The target is a DUF6869 domain-containing protein from Rhodobacterales.

Target sequence: MIPRATVAAALDLPADTDALPEGDLPVDRLARRMLDAMARPDTDETNLWTLDLFHHLCRSAPDLALDTVLAMLDAAPDSAAEIGAGPLTDLMTASGAEVIDRIEGDDRPALTDALREVDATTFEHPFLRARIEAAQG

Starting nanobody, numbered sequentially along the chain: EVQLLESGGGEVQPGGSLRLSCAASGFTVENHSLSWYRQAPGKQREWVSHIFSFLPIKYAESVKGRFTISRDNAKNTLYLQMSSLRAEDTAVYYCARPDITKGQAGLVWGQGTLVTVKP

Structure prediction before any mutation:
């Protein structure tokens, strides 16, 4: 669950906004909406806001961002390369150190496939880079 | 308050170039997906390009290779560099970003800037 207040902050809305549905946002719902936005960015504007929310989560709540990536991989394992090149790369760039332990402990084949799209050479911290490379297999 | 202000439109000969600007306030362009749309007289609004917070840039086929979307984070401004302009590019150009307060497919728009490519 992504807190309603976190969604509001990511979208530059007041904490007391009435523009959002009541309640927290389920991670699996965010994941499905992001997959739709990624699949049809030129014709389906309904879900474009989810990309900006995810980008914010990569900085503000890295564990929730990882939960979302994992939910995307569960829902669309055949899109692992796109998920790796886009959302997962964004997360690793912003907060890789905060999530790498969980990544190493996860055995999803789709996560390994997605990780292979992350360019480890762009990471300056040598220990993080080595851990990413090892998780890529 | 989120606001977008387009500028840089004008009249141009076929084959010419223009650069449109979209000054943003109330948010940081670096952290948001942004888009250009256009609307010719009597036609529906048409998507031109998206620049995403973390996905590859996308262009409509009709402008690919001729238009370049970009942003300058220091100036908080979105750009559309248009080259090899054609009469069919005549339209009011709008920048936009997602704004769910405007409904499910909601976008916040600027007032637009007119581009006229002379016959």
């Amino acid at each position: 669950m992504i807190p309603r207040a976190t969604v509001a902050a990511a979208l530059d809305l007041p904490a007391d906004t009435d523009a959002l549905p009541e309640g927290d946002l389920p991670v699996d719902r965010l994941a499905r909406r992001m997959l739709d936005a990624m699949a049809r960015p030129d014709t389906d504007e309904t879900n474009l806001w989810t990309l900006d929310l995810f980008h914010h989560l990569c900085r503000s709540a890295p564990d929730l961002a990882l939960d979302t990536v994992l939910a995307m991989l569960d829902a669309a394992p055949d899109s692992a390369a796109e998920i790796g090149a886009g959302p997962l790369t964004d997360l690793m760039t912003a907060s890789g150190a905060e999530v790498i332990d969980r990544i190493e402990g996860d055995d999803r084949p789709a996560l390994t496939d997605a990780l292979r799209e992350v360019d480890a050479t762009t990471f300056e911290h040598p220990f993080l880079r080595a851990r990413i490379e090892a998780a890529q297999g | 308050e989120v606001q977008l202000l387009e500028s840089g439109g004008g009249e141009v000969q076929p084959g010419g170039s223009l650069r449109l600007s979209c000054a943003a306030s109330g948010f940081t362009v670096e952290n948001h997906s942004l888009s250009w749309y256009r609307q010719a007289p009597g036609k529906q609004r048409e998507w031109v390009s998206h620049i995403f917070s973390f996905l590859p840039i996308k262009y409509a086929e009709s402008v690919k290779g001729r238009f370049t979307i970009s942003r300058d984070n220091a100036k908080n401004t979105l750009y559309l560099q248009m080259s090899s302009l054609r009469a069919e590019d005549t339209a009011v150009y709008y920048c936009a970003r997602p704004d769910i307060t405007k409904g499910q497919a909601g976008l916040v728009w600027g007032q637009g800037t007119l581009v006229t490519v002379k016959p």

All structures and outcomes here are computed predictions, not measurements from an assay.

## Step 1: K58 and A105

Should the binder carry K58→A + A105→Q, its predicted affinity holds roughly steady. In CDR2, K58 rests against the target's P41, and alanine gives up that contact. In CDR3, A105 grazes the target's E45 and T46, while glutamine grazes only E45. Both positions appear peripheral, although a paired change could hide opposing effects. The starting sequence remains the working design.

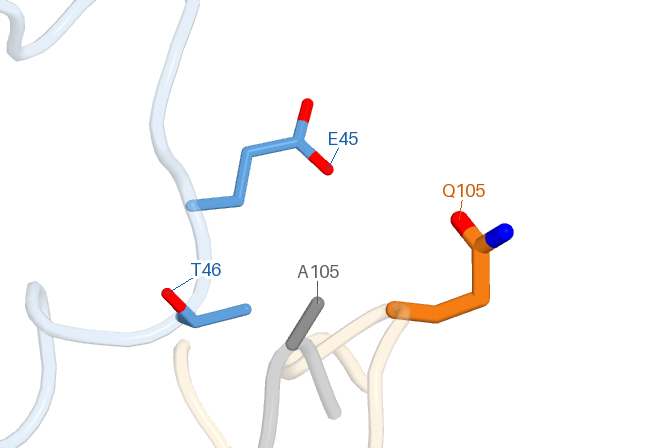
A105→Q beside the target's E45 and T46, with the old side chain in gray, the new one in orange and target residues in blue. In every panel, a dashed line is a polar contact in that particular model; some don't hold up in repeat predictions, and the text doesn't count them.

## Step 2: A105 alone

According to the prediction, the A105→G variant binds about as well as the working design. Glycine keeps the same faint contact with the target's E45 and T46, so the alanine methyl group seems to add little. Elsewhere, binder H32 stops packing against target D52 and binder R97 loses its salt bridge to target D12, at no evident net cost. Alanine stays.

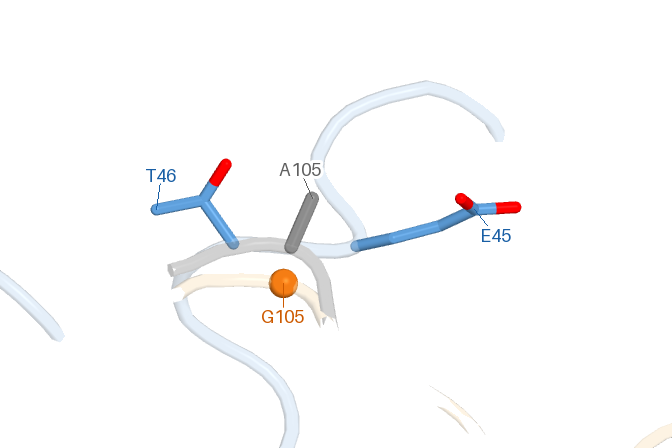
A105→G, shown with the target's E45 and T46.

## Step 3: K102 in CDR3

For K102→N, the computed call is better binding. The lysine has no lasting contact with the target, and asparagine only brushes the target's A19, so the gain probably comes from adjustments around it.

Binder G103 forms a backbone-to-backbone hydrogen bond with target A19, binder R97 hydrogen-bonds to the backbone of target L11, and binder F27 settles against target D12. Binder H50 and T101 give up their packing on target P41 and A19, respectively. A shorter, neutral residue may let CDR3 lie closer to the target's main chain. N102 enters the working design.

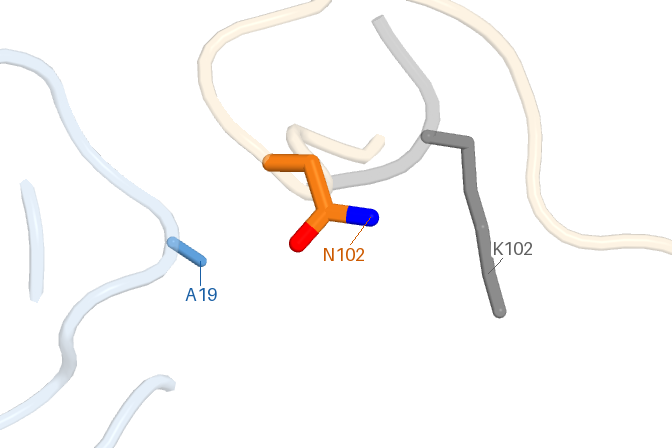
K102→N near the target's A19, with the old binder laid onto the new pose.

## Step 4: P98 in CDR3

P98→F leaves the nanobody a weaker binder in the prediction. Proline sits against both L48 and W49 on a target helix, whereas phenylalanine retains only L48. Binder F27 also parts from target D12, and binder L107 from target E45. Proline's compact ring and restricted backbone may provide a fit that a larger hydrophobic group cannot reproduce. P98 is retained.

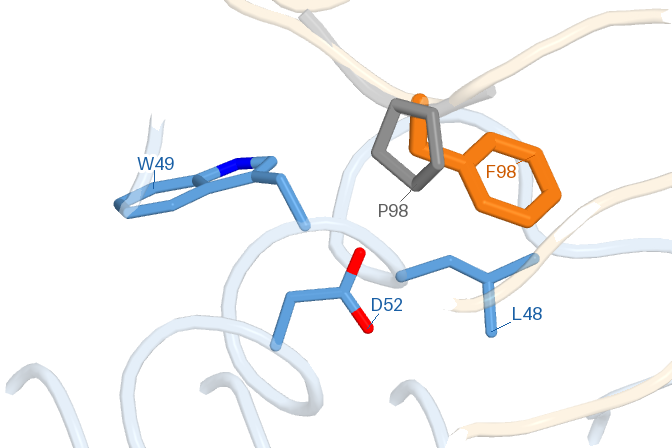
P98→F among the target's L48, W49 and D52.

## Step 5: L107 in CDR3

With L107→D, the binder is expected to bind far less tightly. Leucine lies against the target's E45, but aspartate finds no steady partner. The mutation removes nonpolar surface and introduces a negative charge near a glutamate, and either could explain the loss. In CDR2, F52 gains contact with target L48 while F54 loses target H55. The working design keeps L107.

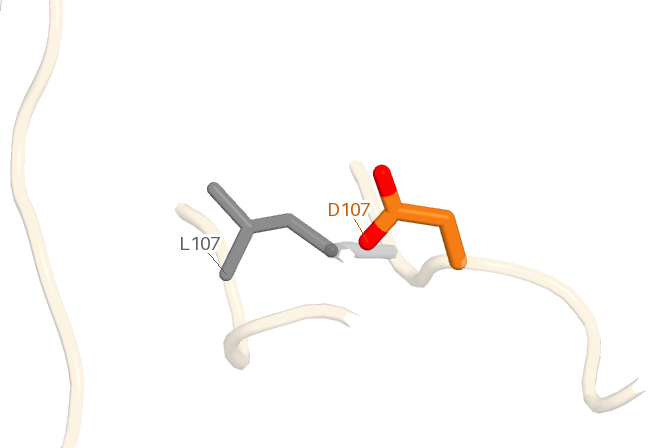
L107→D, with the old binder laid onto the new pose and no target residue near enough to be drawn.

## Step 6: L55 and I100

Should the binder carry L55→S + I100→L, its predicted affinity falls. In CDR2, L55 covers the target's M38 and L51, while the small, polar serine hardly reaches L51. In CDR3, leucine at position 100 meets the same target residues as isoleucine: L11, L20 and W49.

Binder N31, F52 and S53 gain interactions with target H55, while binder H50 and F52 lose theirs with target P41, and binder F27 leaves target D12. Lost hydrophobic contact at position 55 is a plausible cause, but neither mutation is tested alone. Neither is carried forward.

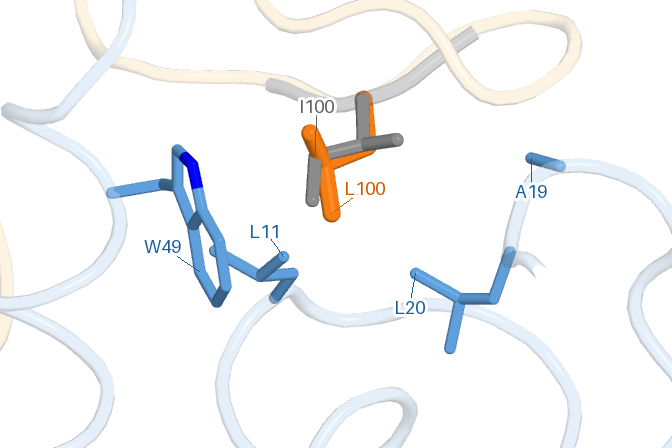
I100→L, shown with the target's L11, A19, L20 and W49.

## Step 7: T101 in CDR3

According to the prediction, the T101→W variant binds worse than the working design. Threonine and tryptophan both merely skim the target's A19, so the large indole ring finds no new partner. The contacts do not explain the decline. T101 stays.

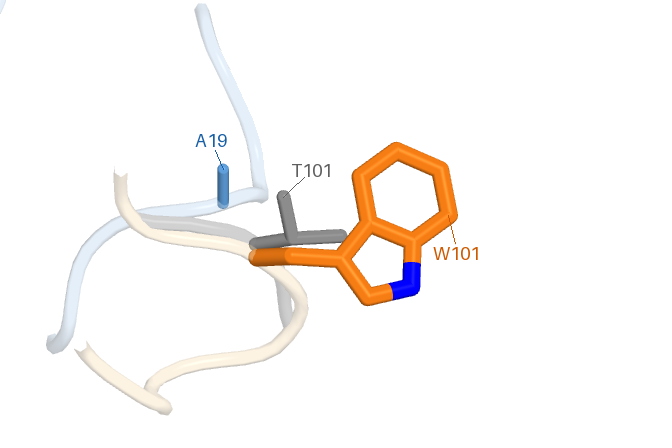
T101→W beside the target's A19.

## Step 8: D99 in CDR3

For D99→Y, the computed call is no real difference. Aspartate makes glancing contact with the target's L13, and tyrosine packs against it more fully. An aromatic ring is a reasonable partner for leucine, yet an added contact need not bring a net benefit. The working design keeps D99.

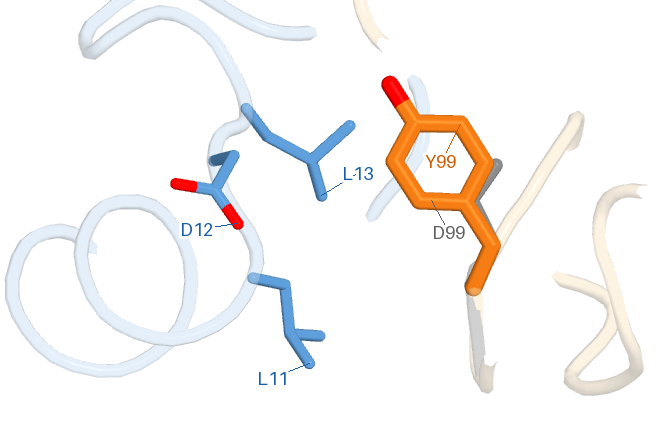
D99→Y alongside the target's L11, D12 and L13.

## Step 9: P98 revisited

P98→H leaves the nanobody a much weaker binder in the prediction. Like phenylalanine, histidine holds on to the target's L48 and loses W49. Binder H50 also loses its hydrogen bond to the backbone of target P41. Both replacements suggest that proline's shape matters, and a polar ring on this hydrophobic patch may account for the heavier penalty. Proline remains.

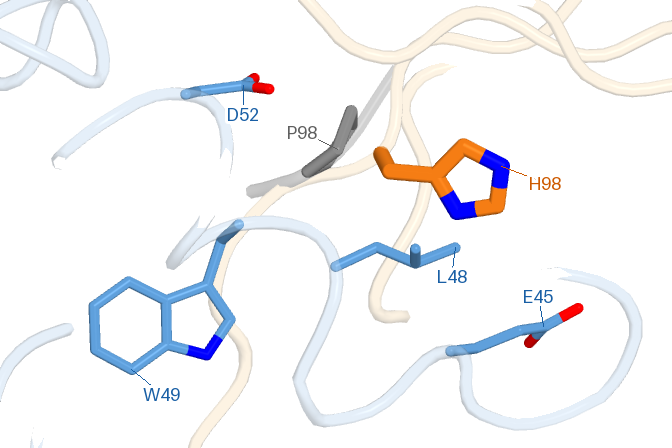
P98→H, shown with the target's E45, L48, W49 and D52.

## Step 10: F52 in CDR2

With F52→L, the binder is expected to bind about as tightly as before. Phenylalanine spans the target's P41 and L51, while leucine reaches only L51. Nearby, binder F54 trades target H55 for M34, and binder L55 and K58 lose their packing on target L51 and P41, respectively. The loop seems able to accommodate a smaller hydrophobic residue, but without a gain the working design keeps F52.

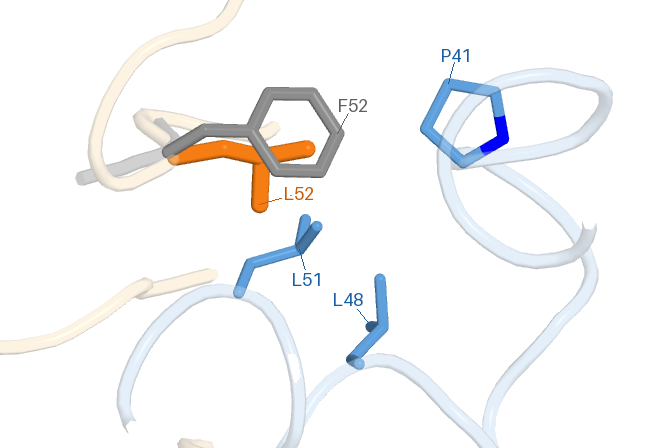
F52→L near the target's P41, L48 and L51.

## Step 11: H32 in CDR1

Should the binder carry H32→D, its predicted affinity falls sharply. Histidine links the target's D12 and D52 through hydrogen bonds. Aspartate still lies against D52, but it loses those bonds and places one carboxylate close to another. Binder F27's contact with target D12 and binder R97's bond to the backbone of target L11 also disappear. Repulsion and lost hydrogen bonding probably act together, and H32 stays.

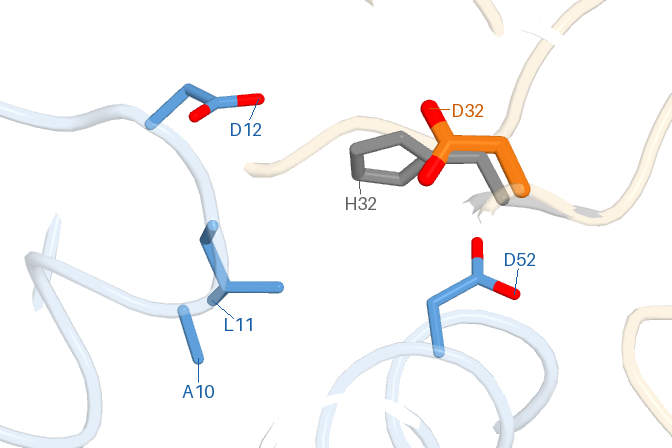
H32→D among the target's A10, L11, D12 and D52.

## Step 12: S53 in CDR2

According to the prediction, the S53→V variant binds better than the working design. Serine hydrogen-bonds to the target's D52 and touches H55. Valine cannot make that bond, but it keeps H55 and adds nonpolar contact with target L51.

Binder H50 also gains packing on target D42 and binder F52 on target L48, while binder F54 loses target H55. The serine bond may be dispensable because binder H32 and S33 already serve the same aspartate. V53 joins N102 in the working design.

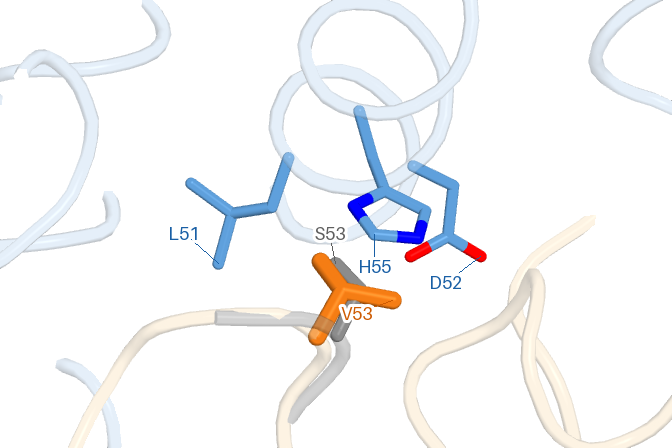
S53→V beside the target's L51, D52 and H55.

## Step 13: L55 and N102

For L55→W + N102→D, the computed call is worse binding. In CDR2, tryptophan keeps the target's M38 and extends to E82, G86 and P87, but lets go of L51. In CDR3, aspartate brushes target A19 just as asparagine does. Binder H50 loses its packing on target D42.

The cost could come from losing L51, from adding negative charge against an acidic target, or from both. The pair does not separate these possibilities, and the working design is unchanged.

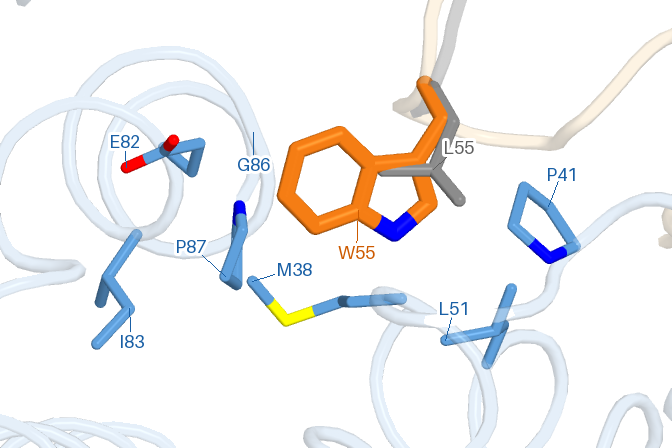
L55→W, shown with the target's M38, P41, L51, E82, I83, G86 and P87.

## Step 14: S33 and L107

S33→F + L107→F leaves the nanobody a stronger binder in the prediction. In CDR1, serine bonds to the target's D52 through both side chain and backbone. Phenylalanine preserves the backbone bond and lays its ring against target P41, L48 and L51. In CDR3, F107 keeps leucine's contact with target E45 and also reaches L48.

Binder N31 and F52 now pack against target H55, with F52 leaving target P41. Binder H50 exchanges its hydrogen bond to P41 for packing, and the framework's Y37 loses its bond to target E45. Fuller coverage of the hydrophobic patch appears to outweigh the lost polar contacts, although neither ring can be credited alone. Both enter the working design.

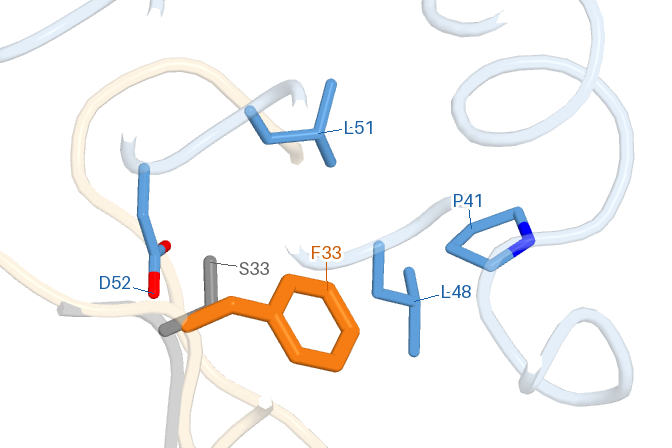
S33→F among the target's P41, L48, L51 and D52.

## Step 15: N31 and P98

With N31→W + P98→L, the binder is expected to bind far less tightly. In the working design, N31 of CDR1 touches and hydrogen-bonds to the target's H55, and P98 rests on target L48 and W49. The variant cannot be placed reliably on the target, so its contacts are unknown. The result agrees with the other replacements of P98, but the bulky tryptophan may also contribute. Neither mutation is kept.

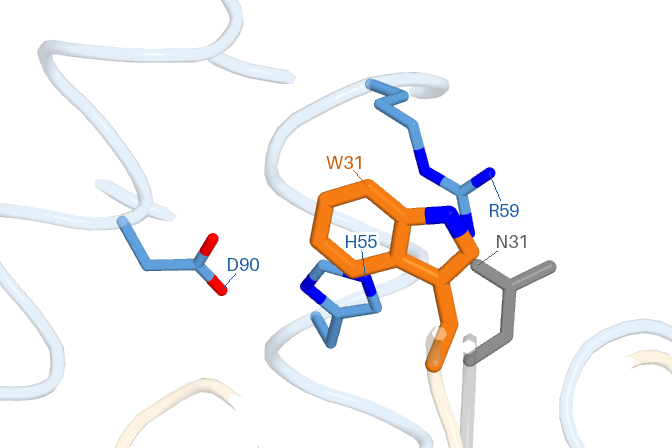
N31→W near the target's H55, R59 and D90, with the variant laid onto the earlier design's pose.

## The resulting design

The best design of the series is that of step 14, which carries S33→F + S53→V + K102→N + L107→F. It is predicted to bind far better than the starting nanobody, and its interface is modelled with confidence.

Final sequence: EVQLLESGGGEVQPGGSLRLSCAASGFTVENHFLSWYRQAPGKQREWVSHIFVFLPIKYAESVKGRFTISRDNAKNTLYLQMSSLRAEDTAVYYCARPDITNGQAGFVWGQGTLVTVKP

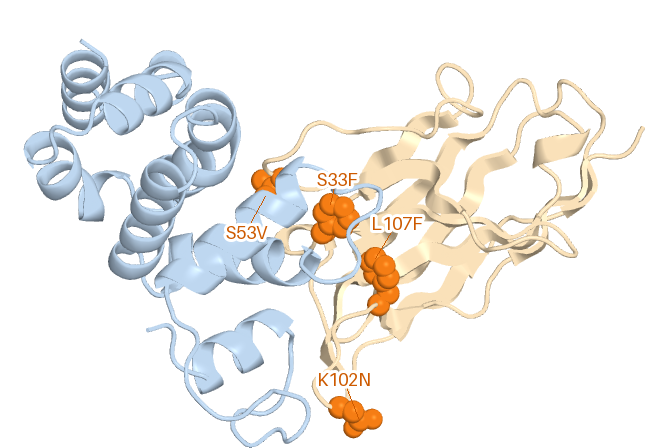
The whole final complex, with the target in pale blue, the binder in pale orange and the side chains that differ from the start as orange spheres.

## What the target asks of a binder

The predictions favor hydrophobic coverage of the target helix bearing L48, W49, L51 and H55. The binder supplies it with proline at 98, valine at 53 and the phenylalanine pair at 33 and 107, while position 52 tolerates leucine as well as phenylalanine where tested. Around this core, binder I100 meets target L11, L20 and W49, and binder F54 reaches target L51, F54, G86, P87 and D90. Leucine is the safest choice at binder position 55, although its alternatives appear only in paired mutations.

The favored polar contacts complement the target's acidic residues and backbone. Binder H32 bridges target D12 and D52, binder R97 pairs with D12, and binder N31 bonds to target H55. Asparagine is preferred to lysine at 102, probably because it helps binder G103 meet the backbone of target A19.

The predictions argue against aspartate at binder positions 32 and 107, which face target carboxylates, against tryptophan at 101, and against replacing P98. They favor added bulk where it covers the central hydrophobic patch while preserving the neighboring proline and histidine contacts.